Thioredoxin from Succinimonas carries a tryptophan directly in front of its Cys-Gly-Pro-Cys motif, the pair of cysteines with which thioredoxins reduce disulfide bonds. That tryptophan is the most distinctive feature of the site described here: a broad, flat, largely nonpolar side chain, with nonpolar loop residues nearby and one acidic residue within reach of the binder.

Target, thioredoxin (the sequence may be one domain of it): MSEVIEIDDSVFDEKVFQNKKPVLVDFYAKWCGPCRMLAPVIAEVAGETQDMDFCSVDIEKAPALAAKFGIRNIPTLLLFNGNDLVARQTGALAKPQLKEFINQAL

The binder is a nanobody, a single antibody domain that contacts its target mainly through three loops, CDR1 to CDR3. Residues in both chains are numbered sequentially along the sequence shown.

Starting design, nanobody: QVQLVESGGGLVQAGGSLRLSCAASGFTFGILLMRWYRQAPGKEREWVAAIRVSDDSTYYADSVKGRFTISRDNAKNTVYLQMNSLKPEDTAVYYCNVVRLESPVMFTLYWGQGTQVTVSA

Predicted complex (target, then binder):
Amino acid sequence: MSEVIEIDDSVFDEKVFQNKKPVLVDFYAKWCGPCRMLAPVIAEVAGETQDMDFCSVDIEKAPALAAKFGIRNIPTLLLFNGNDLVARQTGALAKPQLKEFINQAL
Amino acid sequence: QVQLVESGGGLVQAGGSLRLSCAASGFTFGILLMRWYRQAPGKEREWVAAIRVSDDSTYYADSVKGRFTISRDNAKNTVYLQMNSLKPEDTAVYYCNVVRLESPVMFTLYWGQGTQVTVSA
């Protein structure tokens, strides 16, 4: 609940599609400076948000997953409610914008 | 407006050589990396080689080291993959990839349509 969980193809169904809570998924790469700026903001929001789960995906380790969702930009945030992709946002965000984004699933 | 076009693929005998080209257009600034990937039938797309635009440093997957050479022509905005000593396991669609800092908050990955390389025994 208070941590962002790194996932890949092998657990995506379980952690995201089968989750009873909405899930935010952060697609990133280690070479991506903006991704590193966004990560602590997501961690902070995750620590204060009990009604959803937070995951991250390294697009270099899970290229098929990135391709499946058409990830052309990083960071990219996807917001899921079960199998439904509720919203998509690209680029690093400040905390108020991130909170506004996740509200779309709450 | 941004476009990547691969060429130079074809059918070649094992032990032979091919040179792939990727013409990049519509890029004015911000390119970090130009890369080659490949995807064999039924396999995941895999990284092959990369060149960093700022200093022309080159990087290779272990499976192609010593056989493949990535290079670029800055004047033509083109990246090349010279493939020597080709093996049947090099058979794949080869994709050009560009990693670009699109804004202060975002990178974008651009992909070409691919060019087929077939290496017969």

In the starting design, the target's Trp31 is contacted by binder residues Leu32 in CDR1 and Val99 and Phe107 in CDR3. Phe107 also reaches the target's Cys32 and Pro34. Arg35 in CDR1 forms a salt bridge with the target's Glu60. The rest of the interface is CDR3: Val105 lies against the target's Ala92, Met106 against Asn73 and Leu109 against Ile59, while Thr108 hydrogen-bonds to Asn73. The backbones of Val105, Phe107 and Leu109 add hydrogen bonds to the backbones of the target's Ala92, Ile74 and Arg72.

The structures and binding effects reported here are all computed; none has been measured in a laboratory.

Each variant below is made from the best design so far and compared with it.

**Variant 1: L32K and L33E**

This variant combines two CDR1 mutations, L32K and L33E. It is superior to the starting design by the score, and both mutations are carried forward. Leu32 rests against the target's Trp31, and Lys32 does the same. Residue 33 has no steady contact with the target as either leucine or glutamate. Elsewhere, the binder's Phe107 gains contact with the target's Ile74. One plausible reason for the gain is that lysine can lay its long carbon chain on the tryptophan while its charged end stays in water. The two mutations arrive together, so neither can be credited alone.

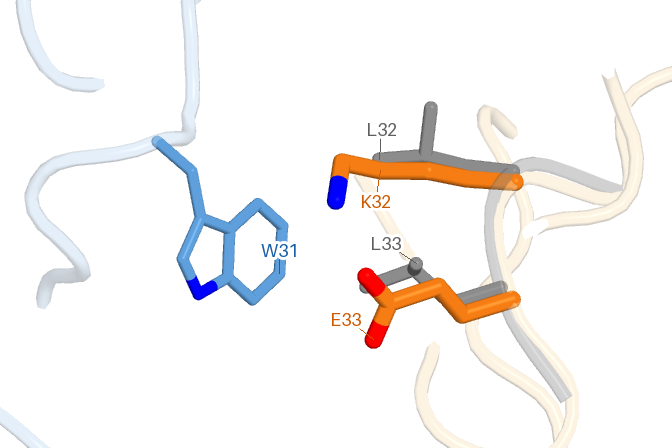
Close-up of L32K and L33E, with the old side chains in gray, the new ones in orange and the target's Trp31 in blue. These views use one predicted model apiece and draw its polar contacts as dashes; the discussion ignores those that don't recur across predictions.

**Variant 2: F29S, G30N and V105I**

Three mutations are made together: F29S and G30N in CDR1, and V105I in CDR3. Predicted binding is stronger, and all three join the best design so far. Residues 29 and 30 have no steady contact with the target before or after. At position 105, valine and isoleucine both lie against the target's Gly91 and Ala92, and both keep the backbone hydrogen bond to Ala92. The listed contacts therefore do not explain the gain. Isoleucine is slightly larger than valine and may cover a little more of this nonpolar patch, but the contribution of each mutation remains unresolved.

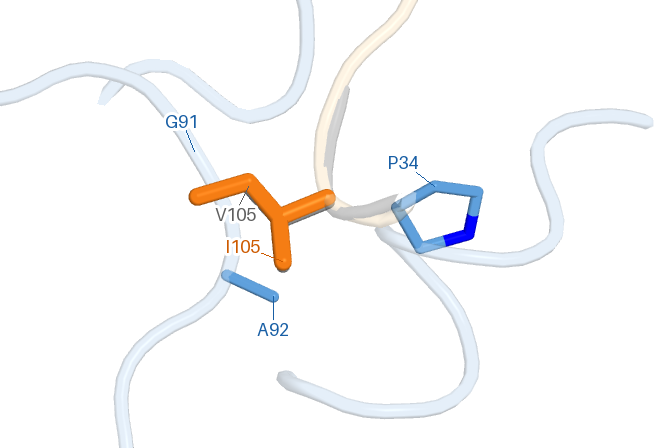
Close-up of V105I with the target's Pro34, Gly91 and Ala92.

**Variant 3: R100K**

The single mutation R100K, in CDR3, leaves predicted binding essentially unchanged, and Arg100 is retained. Neither arginine nor lysine has a steady contact with the target here. The binder's Leu109 picks up a contact with the target's Ile74, but the score does not shift with it. The swap keeps the positive charge at a position away from the interface, which probably accounts for the small effect.

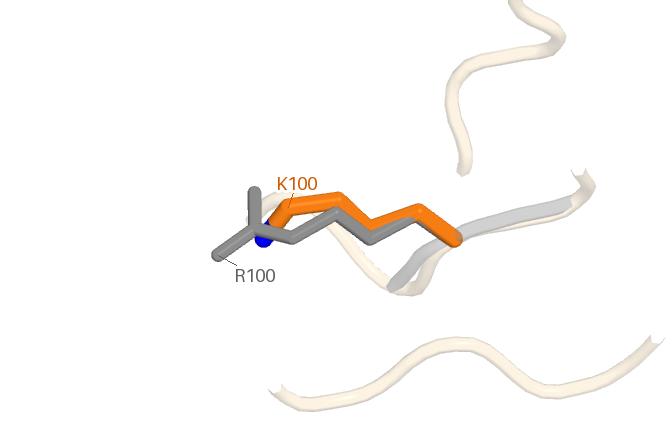
Close-up of R100K, where no target residue is close enough to be drawn.

**Variant 4: R35Y**

Here the CDR1 mutation R35Y acts alone, and the variant is expected to be a much weaker binder. The best design so far keeps Arg35. That arginine forms a salt bridge with the target's Glu60; with tyrosine in its place, the model no longer settles on a reliable placement of the nanobody, so no new contacts can be read. Tyrosine is neutral at normal pH and cannot replace the positive charge facing Glu60, which is a likely reason for the loss.

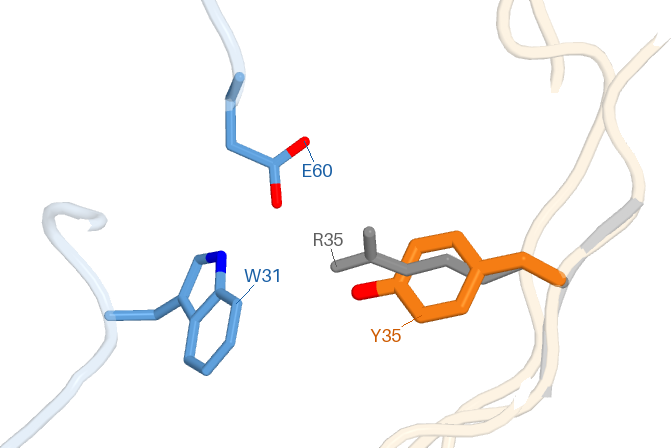
Close-up of R35Y, with the variant laid onto the earlier design's pose, beside the target's Trp31 and Glu60.

**Variant 5: K32R, F107W and L109F**

This variant joins K32R in CDR1 to F107W and L109F in CDR3. It is far inferior by the score, and none of the three is kept. Arg32 makes only marginal contact with the target's Trp31, where Lys32 had rested firmly. Trp107 still meets Trp31, Cys32 and Pro34 and adds Gly33, but it loses Ile74. Phe109 keeps Ile59 and adds Arg72, Asn73 and Ile74. The backbone hydrogen bonds at 107 and 109 persist. The binder's Arg35 now lies against Trp31, and its Tyr37 touches and hydrogen-bonds to Glu60. More contacts thus accompany a weaker prediction, so their number does not explain the result. The three mutations cannot be separated here.

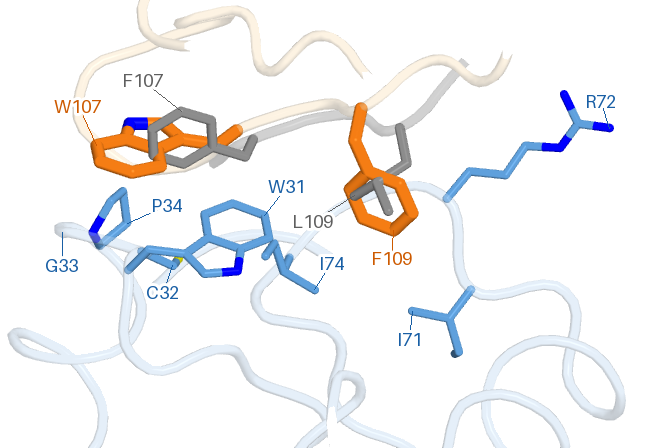
Close-up of F107W and L109F with the target's Trp31, Cys32, Gly33, Pro34, Ile71, Arg72 and Ile74.

**Variant 6: R35M, F107M and L109Y**

R35M in CDR1 is combined with F107M and L109Y in CDR3. Predicted binding is much weaker, and the best design so far stands. The model gives no dependable placement for this variant, so the new side chains have no contacts to report. Before the change, Arg35 paired with the target's Glu60, Phe107 covered Trp31, Cys32, Pro34 and Ile74, and Leu109 lay on Ile59. Methionine at 35 removes the charge that faced Glu60, which may contribute, but with three mutations at once the blame cannot be assigned.

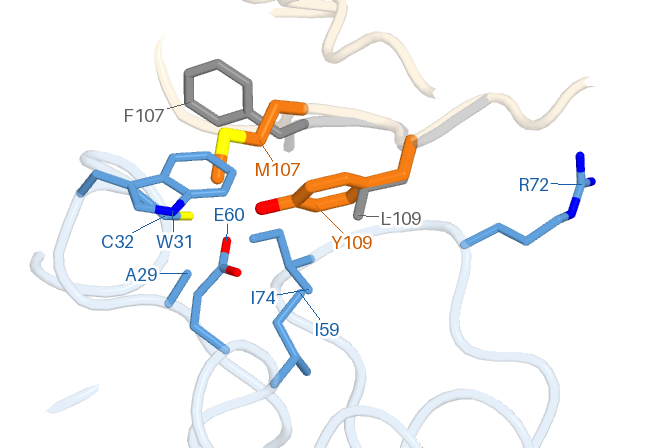
Close-up of F107M and L109Y, with the variant laid onto the earlier design's pose, beside the target's Ala29, Trp31, Cys32, Ile59, Glu60, Arg72 and Ile74.

**Variant 7: N30G, E33L and L109F**

N30G and E33L return two CDR1 positions to their starting residues, while L109F changes CDR3. Together they give a variant expected to be a far weaker binder, and none is carried forward. Residues 30 and 33 have no steady contact with the target in either form. Phe109 touches the target's Trp31, Ile59, Arg72 and Ile74, where Leu109 touched only Ile59, and the backbone hydrogen bond to Arg72 remains. In exchange, the binder's Lys32 comes away from Trp31 and Phe107 from Ile74. The loss of the lysine contact fits the weaker prediction, though this variant does not show which mutation is responsible.

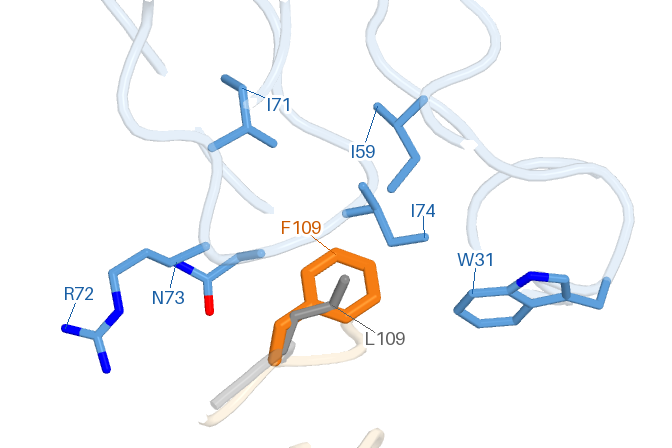
Close-up of L109F with the target's Trp31, Ile59, Ile71, Arg72, Asn73 and Ile74.

**Variant 8: P104W and F107H**

Two CDR3 mutations are paired, P104W and F107H. The variant is much inferior by the score, and Pro104 and Phe107 both stay. Pro104 only grazes the target's Pro34, whereas Phe107 covers Trp31, Cys32, Pro34 and Ile74. With both residues replaced, the modelled placement is too uncertain to interpret. Histidine is more polar than phenylalanine and may suit this nonpolar surface less well, but the pair leaves the share of each mutation open.

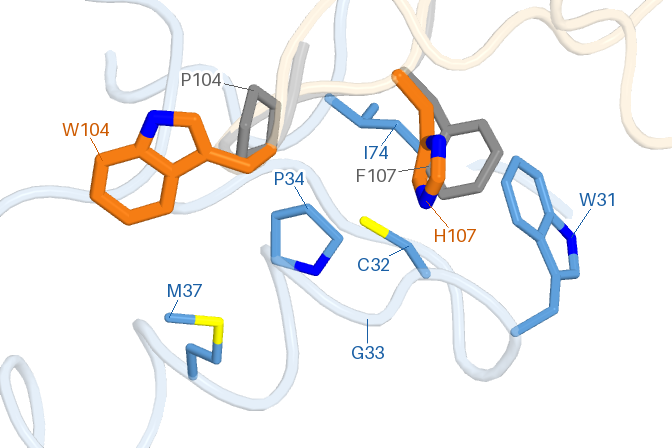
Close-up of P104W and F107H with the target's Trp31, Cys32, Gly33, Pro34, Met37 and Ile74.

**Variant 9: F107D**

The lone CDR3 mutation F107D makes predicted binding much weaker, so Phe107 remains. The phenylalanine covers the target's Trp31, Cys32, Pro34 and Ile74, and its backbone hydrogen-bonds to Ile74. For Asp107, the model offers no trustworthy arrangement at the site. A small, negatively charged side chain is a poor substitute for an aromatic ring among mostly nonpolar neighbors, which is the probable cause.

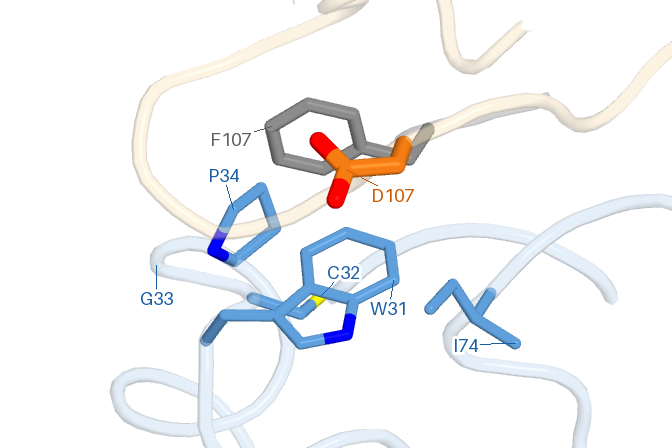
Close-up of F107D, with the variant laid onto the earlier design's pose, beside the target's Trp31, Cys32, Gly33, Pro34 and Ile74.

**Variant 10: F107W**

F107W, now tested alone, yields a variant expected to be a far weaker binder. Phe107 is kept. Trp107 touches the same target residues as the phenylalanine, namely Trp31, Cys32, Pro34 and Ile74, and retains the backbone hydrogen bond to Ile74. The contacts therefore give no explanation. Tryptophan is larger than phenylalanine, so a poorer fit in the same space is possible. This mutation is enough by itself for a large predicted loss, which makes it a likely contributor to the result of variant 5.

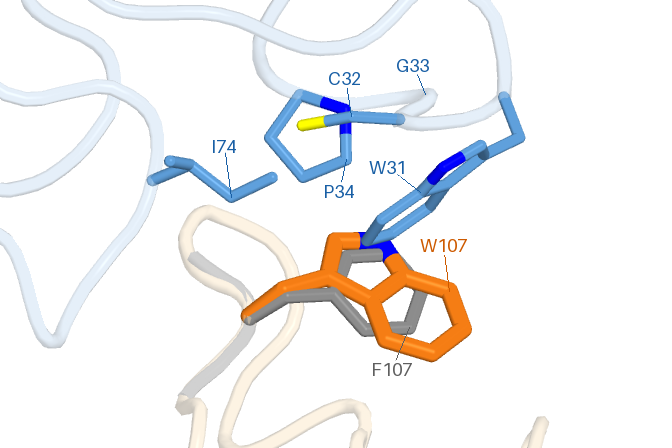
Close-up of F107W with the target's Trp31, Cys32, Gly33, Pro34 and Ile74.

**Variant 11: I105V and T108Y**

This CDR3 pair consists of I105V, which restores the starting valine, and T108Y. By the score it is far inferior, and both mutations are dropped. Ile105 lies on the target's Gly91 and Ala92 with a backbone hydrogen bond to Ala92, and Thr108 hydrogen-bonds to Asn73. In the variant, neither set of contacts can be confirmed, because the predicted pose is unreliable. Valine is accommodated at 105 in the starting design, so suspicion falls on the much bulkier tyrosine at 108, but no variant tests it alone.

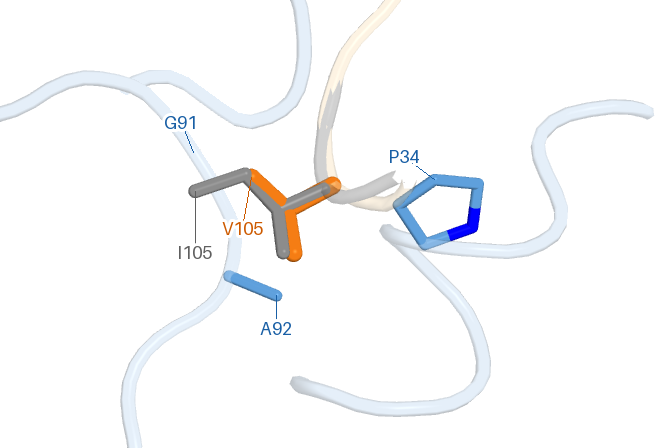
Close-up of I105V with the target's Pro34, Gly91 and Ala92.

**Variant 12: I105L, M106F and F107P**

Three neighboring CDR3 residues change at once: I105L, M106F and F107P. Predicted binding falls by a large margin, and the best design so far is unchanged. These positions had covered the target's Gly91 and Ala92 (Ile105), Asn73 (Met106), and Trp31, Cys32, Pro34 and Ile74 (Phe107). The model cannot place the new loop with any assurance. Proline at 107 removes the aromatic ring facing Trp31, a reasonable partial explanation, although the separate effects of Leu105 and Phe106 are unknown.

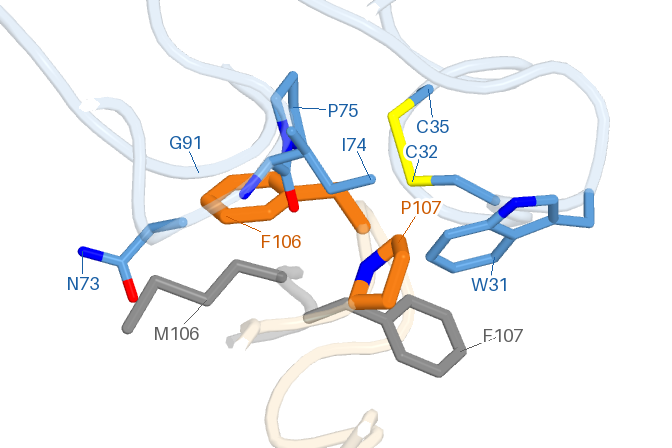
Close-up of M106F and F107P, with the variant laid onto the earlier design's pose, beside the target's Trp31, Cys32, Cys35, Asn73, Ile74, Pro75 and Gly91.

**Variant 13: K32Q, S54I and I105D**

One mutation falls in each CDR: K32Q, S54I and I105D. The combination is expected to be a much weaker binder, and none of it is retained. Gln32 loses the steady contact that Lys32 has with the target's Trp31. Residue 54 touches nothing on the target before or after. Asp105 keeps the backbone hydrogen bond to Ala92 and some contact with that residue, but gives up Gly91. The binder's Tyr37 gains a hydrogen bond to Glu60, and Met106 a contact with Thr90. A charged aspartate probably suits the Gly91 and Ala92 patch less well than isoleucine does, but the three effects are not separated.

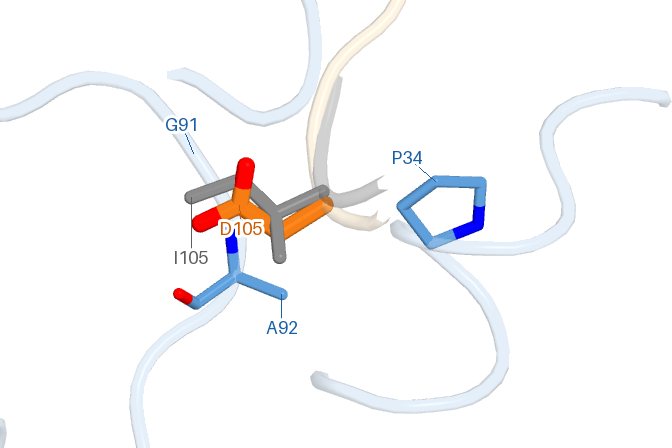
Close-up of I105D with the target's Pro34, Gly91 and Ala92.

**Variant 14: K32H**

With the single CDR1 mutation K32H, predicted binding is weaker, though the drop is not among the large ones. Lys32 stays. The lysine rests against the target's Trp31, whereas His32 makes only slight contact with it. Histidine is shorter than lysine, which may explain why it covers the tryptophan less well.

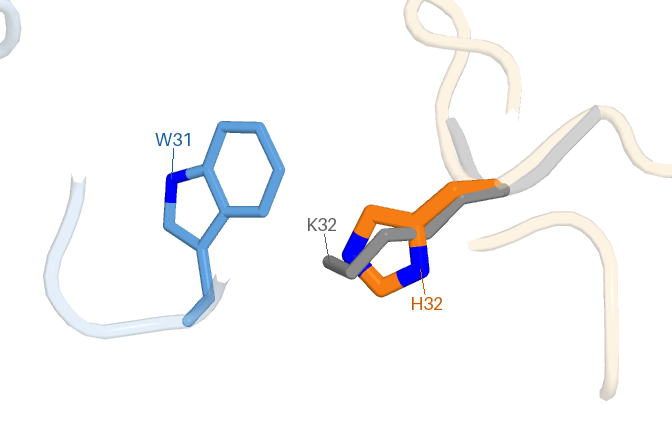
Close-up of K32H with the target's Trp31.

**Variant 15: F107H**

F107H now appears without P104W, and the variant is still far inferior by the score. Phe107 is retained. His107 keeps contact with the target's Trp31, Cys32 and Pro34, along with the backbone hydrogen bond to Ile74, but its side chain no longer meets Ile74. The binder's Lys32 also loses Trp31, while Tyr37 gains a hydrogen bond to Glu60 and Leu109 reaches Ile74. Histidine's greater polarity is a likely handicap on this nonpolar surface. The histidine alone is therefore enough for a large predicted loss, whatever Trp104 added in variant 8.

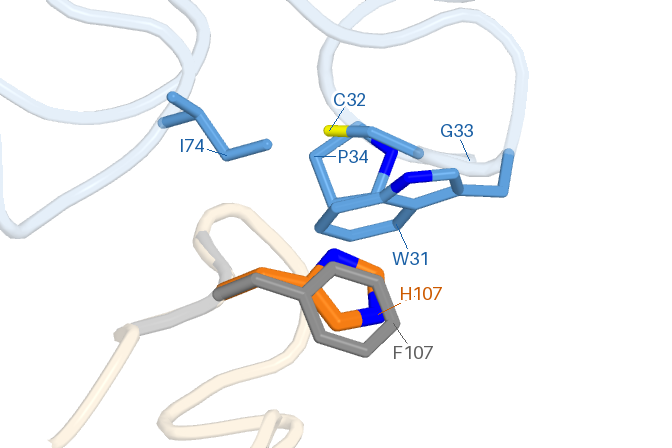
Close-up of F107H with the target's Trp31, Cys32, Gly33, Pro34 and Ile74.

**Variant 16: L109F**

L109F, seen earlier only in combinations, is made alone. Predicted binding is stronger, and Phe109 enters the best design so far. Leu109 lay on the target's Ile59; Phe109 keeps that contact and adds Trp31 and Ile74, with the backbone hydrogen bond to Arg72 intact. Phe107 gives up its contact with Ile74. The larger aromatic ring probably covers more nonpolar surface than leucine. Variant 7 differs from this design only by N30G and E33L, so its large predicted loss traces to that pair, although neither residue touches the target.

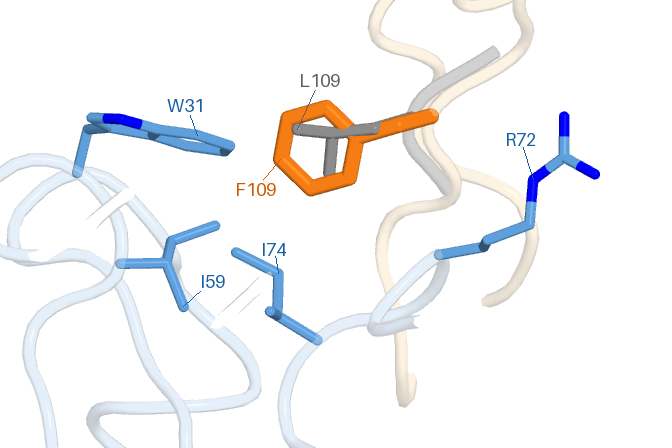
Close-up of L109F with the target's Trp31, Ile59, Arg72 and Ile74.

**Variant 17: K32L, I105V and F109L**

K32L, I105V and F109L return three positions to their starting residues. The variant is inferior by the score, and Lys32, Ile105 and Phe109 all remain. Leu32 still rests on the target's Trp31, and Val105 keeps Gly91, Ala92 and the backbone hydrogen bond to Ala92. The visible difference is at 109, where leucine retains Ile59 but loses Trp31 and Ile74. This smaller nonpolar contact fits the drop, and variant 16 supports a role for Phe109, but the other two reversals may also contribute.

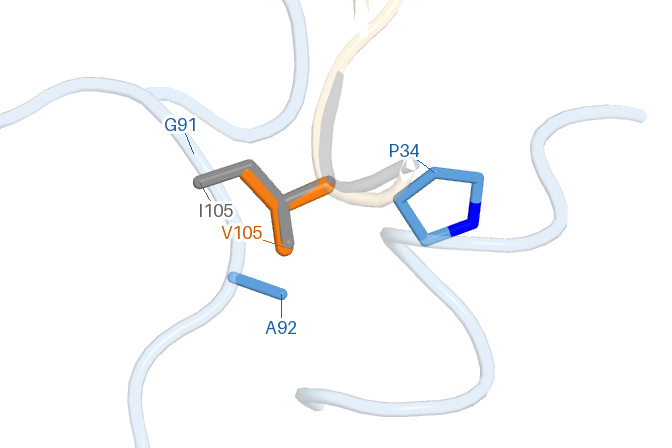
Close-up of I105V with the target's Pro34, Gly91 and Ala92.

**Variant 18: K32N and F109L**

K32N in CDR1 is paired with F109L in CDR3. This is expected to be a much weaker binder, and neither mutation is kept. Asn32 has no steady contact with the target's Trp31. Leu109 holds Ile59 and Ile74 but loses Trp31, and its backbone hydrogen bond to Arg72 survives. The binder's Arg35 moves onto Trp31 and Tyr37 hydrogen-bonds to Glu60, while the binder's Glu44 comes close to the target's Asp9, which is also negative. Both mutations reduce cover over the tryptophan, a plausible reason for the loss, though their shares are not resolved.

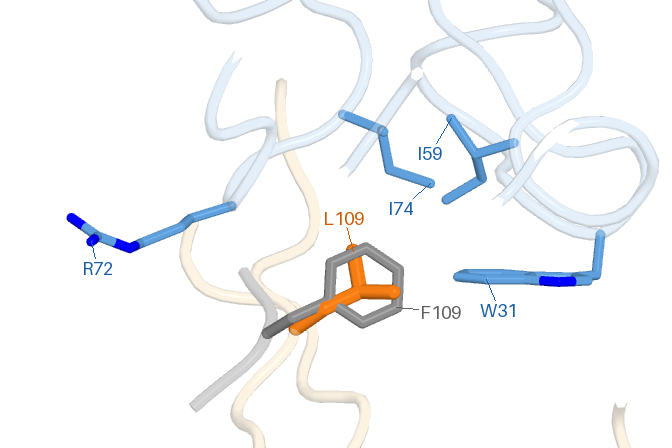
Close-up of F109L with the target's Trp31, Ile59, Arg72 and Ile74.

**Variant 19: P104E**

The single CDR3 mutation P104E gives much weaker predicted binding, and Pro104 is retained. Glutamate has only slight contact with the target's Pro34 and Met37, much as proline had with Pro34. The contacts do not account for so large a change. Proline is more rigid than glutamate, so an effect on the shape of the loop is possible but not shown.

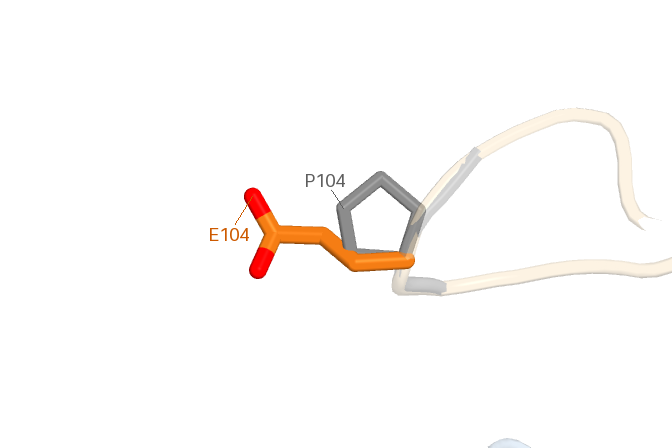
Close-up of P104E, where no target residue is close enough to be drawn.

**The final design**

The best design overall is the one reached with L109F. It carries F29S, G30N, L32K, L33E, V105I and L109F, and by the score it is far superior to the starting design, with a confidently predicted interface.

Final design, nanobody: QVQLVESGGGLVQAGGSLRLSCAASGFTSNIKEMRWYRQAPGKEREWVAAIRVSDDSTYYADSVKGRFTISRDNAKNTVYLQMNSLKPEDTAVYYCNVVRLESPIMFTFYWGQGTQVTVSA

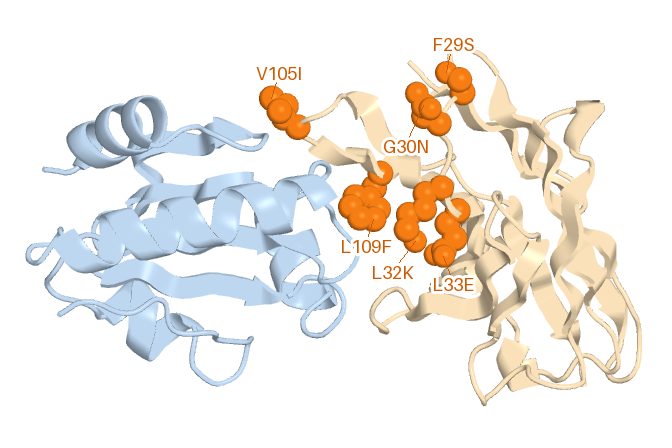
The whole final complex, with the target in pale blue, the binder in pale orange and the side chains that differ from the start as orange spheres.

**What this target wants from a binder**

The predictions favor a binder that covers the target's Trp31 from several sides and anchors itself at Glu60. Position 107 is the most demanding. Phenylalanine is favored there, and tryptophan, histidine and aspartate each bring a large predicted loss on their own. Methionine and proline also fail, but only in combinations. An aromatic ring alone is therefore not enough; size and polarity appear to matter too.

At 109, phenylalanine is favored over leucine, since it reaches Trp31 and Ile74 as well as Ile59. At 32, lysine is the best choice seen. Histidine alone is weaker, while arginine, glutamine, asparagine and leucine appear only in weaker combinations. At 35, the predictions favor arginine opposite Glu60: tyrosine alone is much weaker, and methionine fails alongside other changes.

Position 105 suits a nonpolar, branched side chain against Gly91 and Ala92. Isoleucine is modestly supported over valine, and aspartate is best avoided, though these changes were never tested alone. Thr108 and Met106 are worth keeping, with the caution that their replacements were tested only in combinations. Val99 also touches Trp31 but was never varied.

Residues away from the contacts still count. Glutamate at 104 is strongly disfavored, and undoing Asn30 and Glu33 together is costly, whereas R100K is tolerated. Adding contacts is no guarantee of a better prediction; the side chain must also suit its place.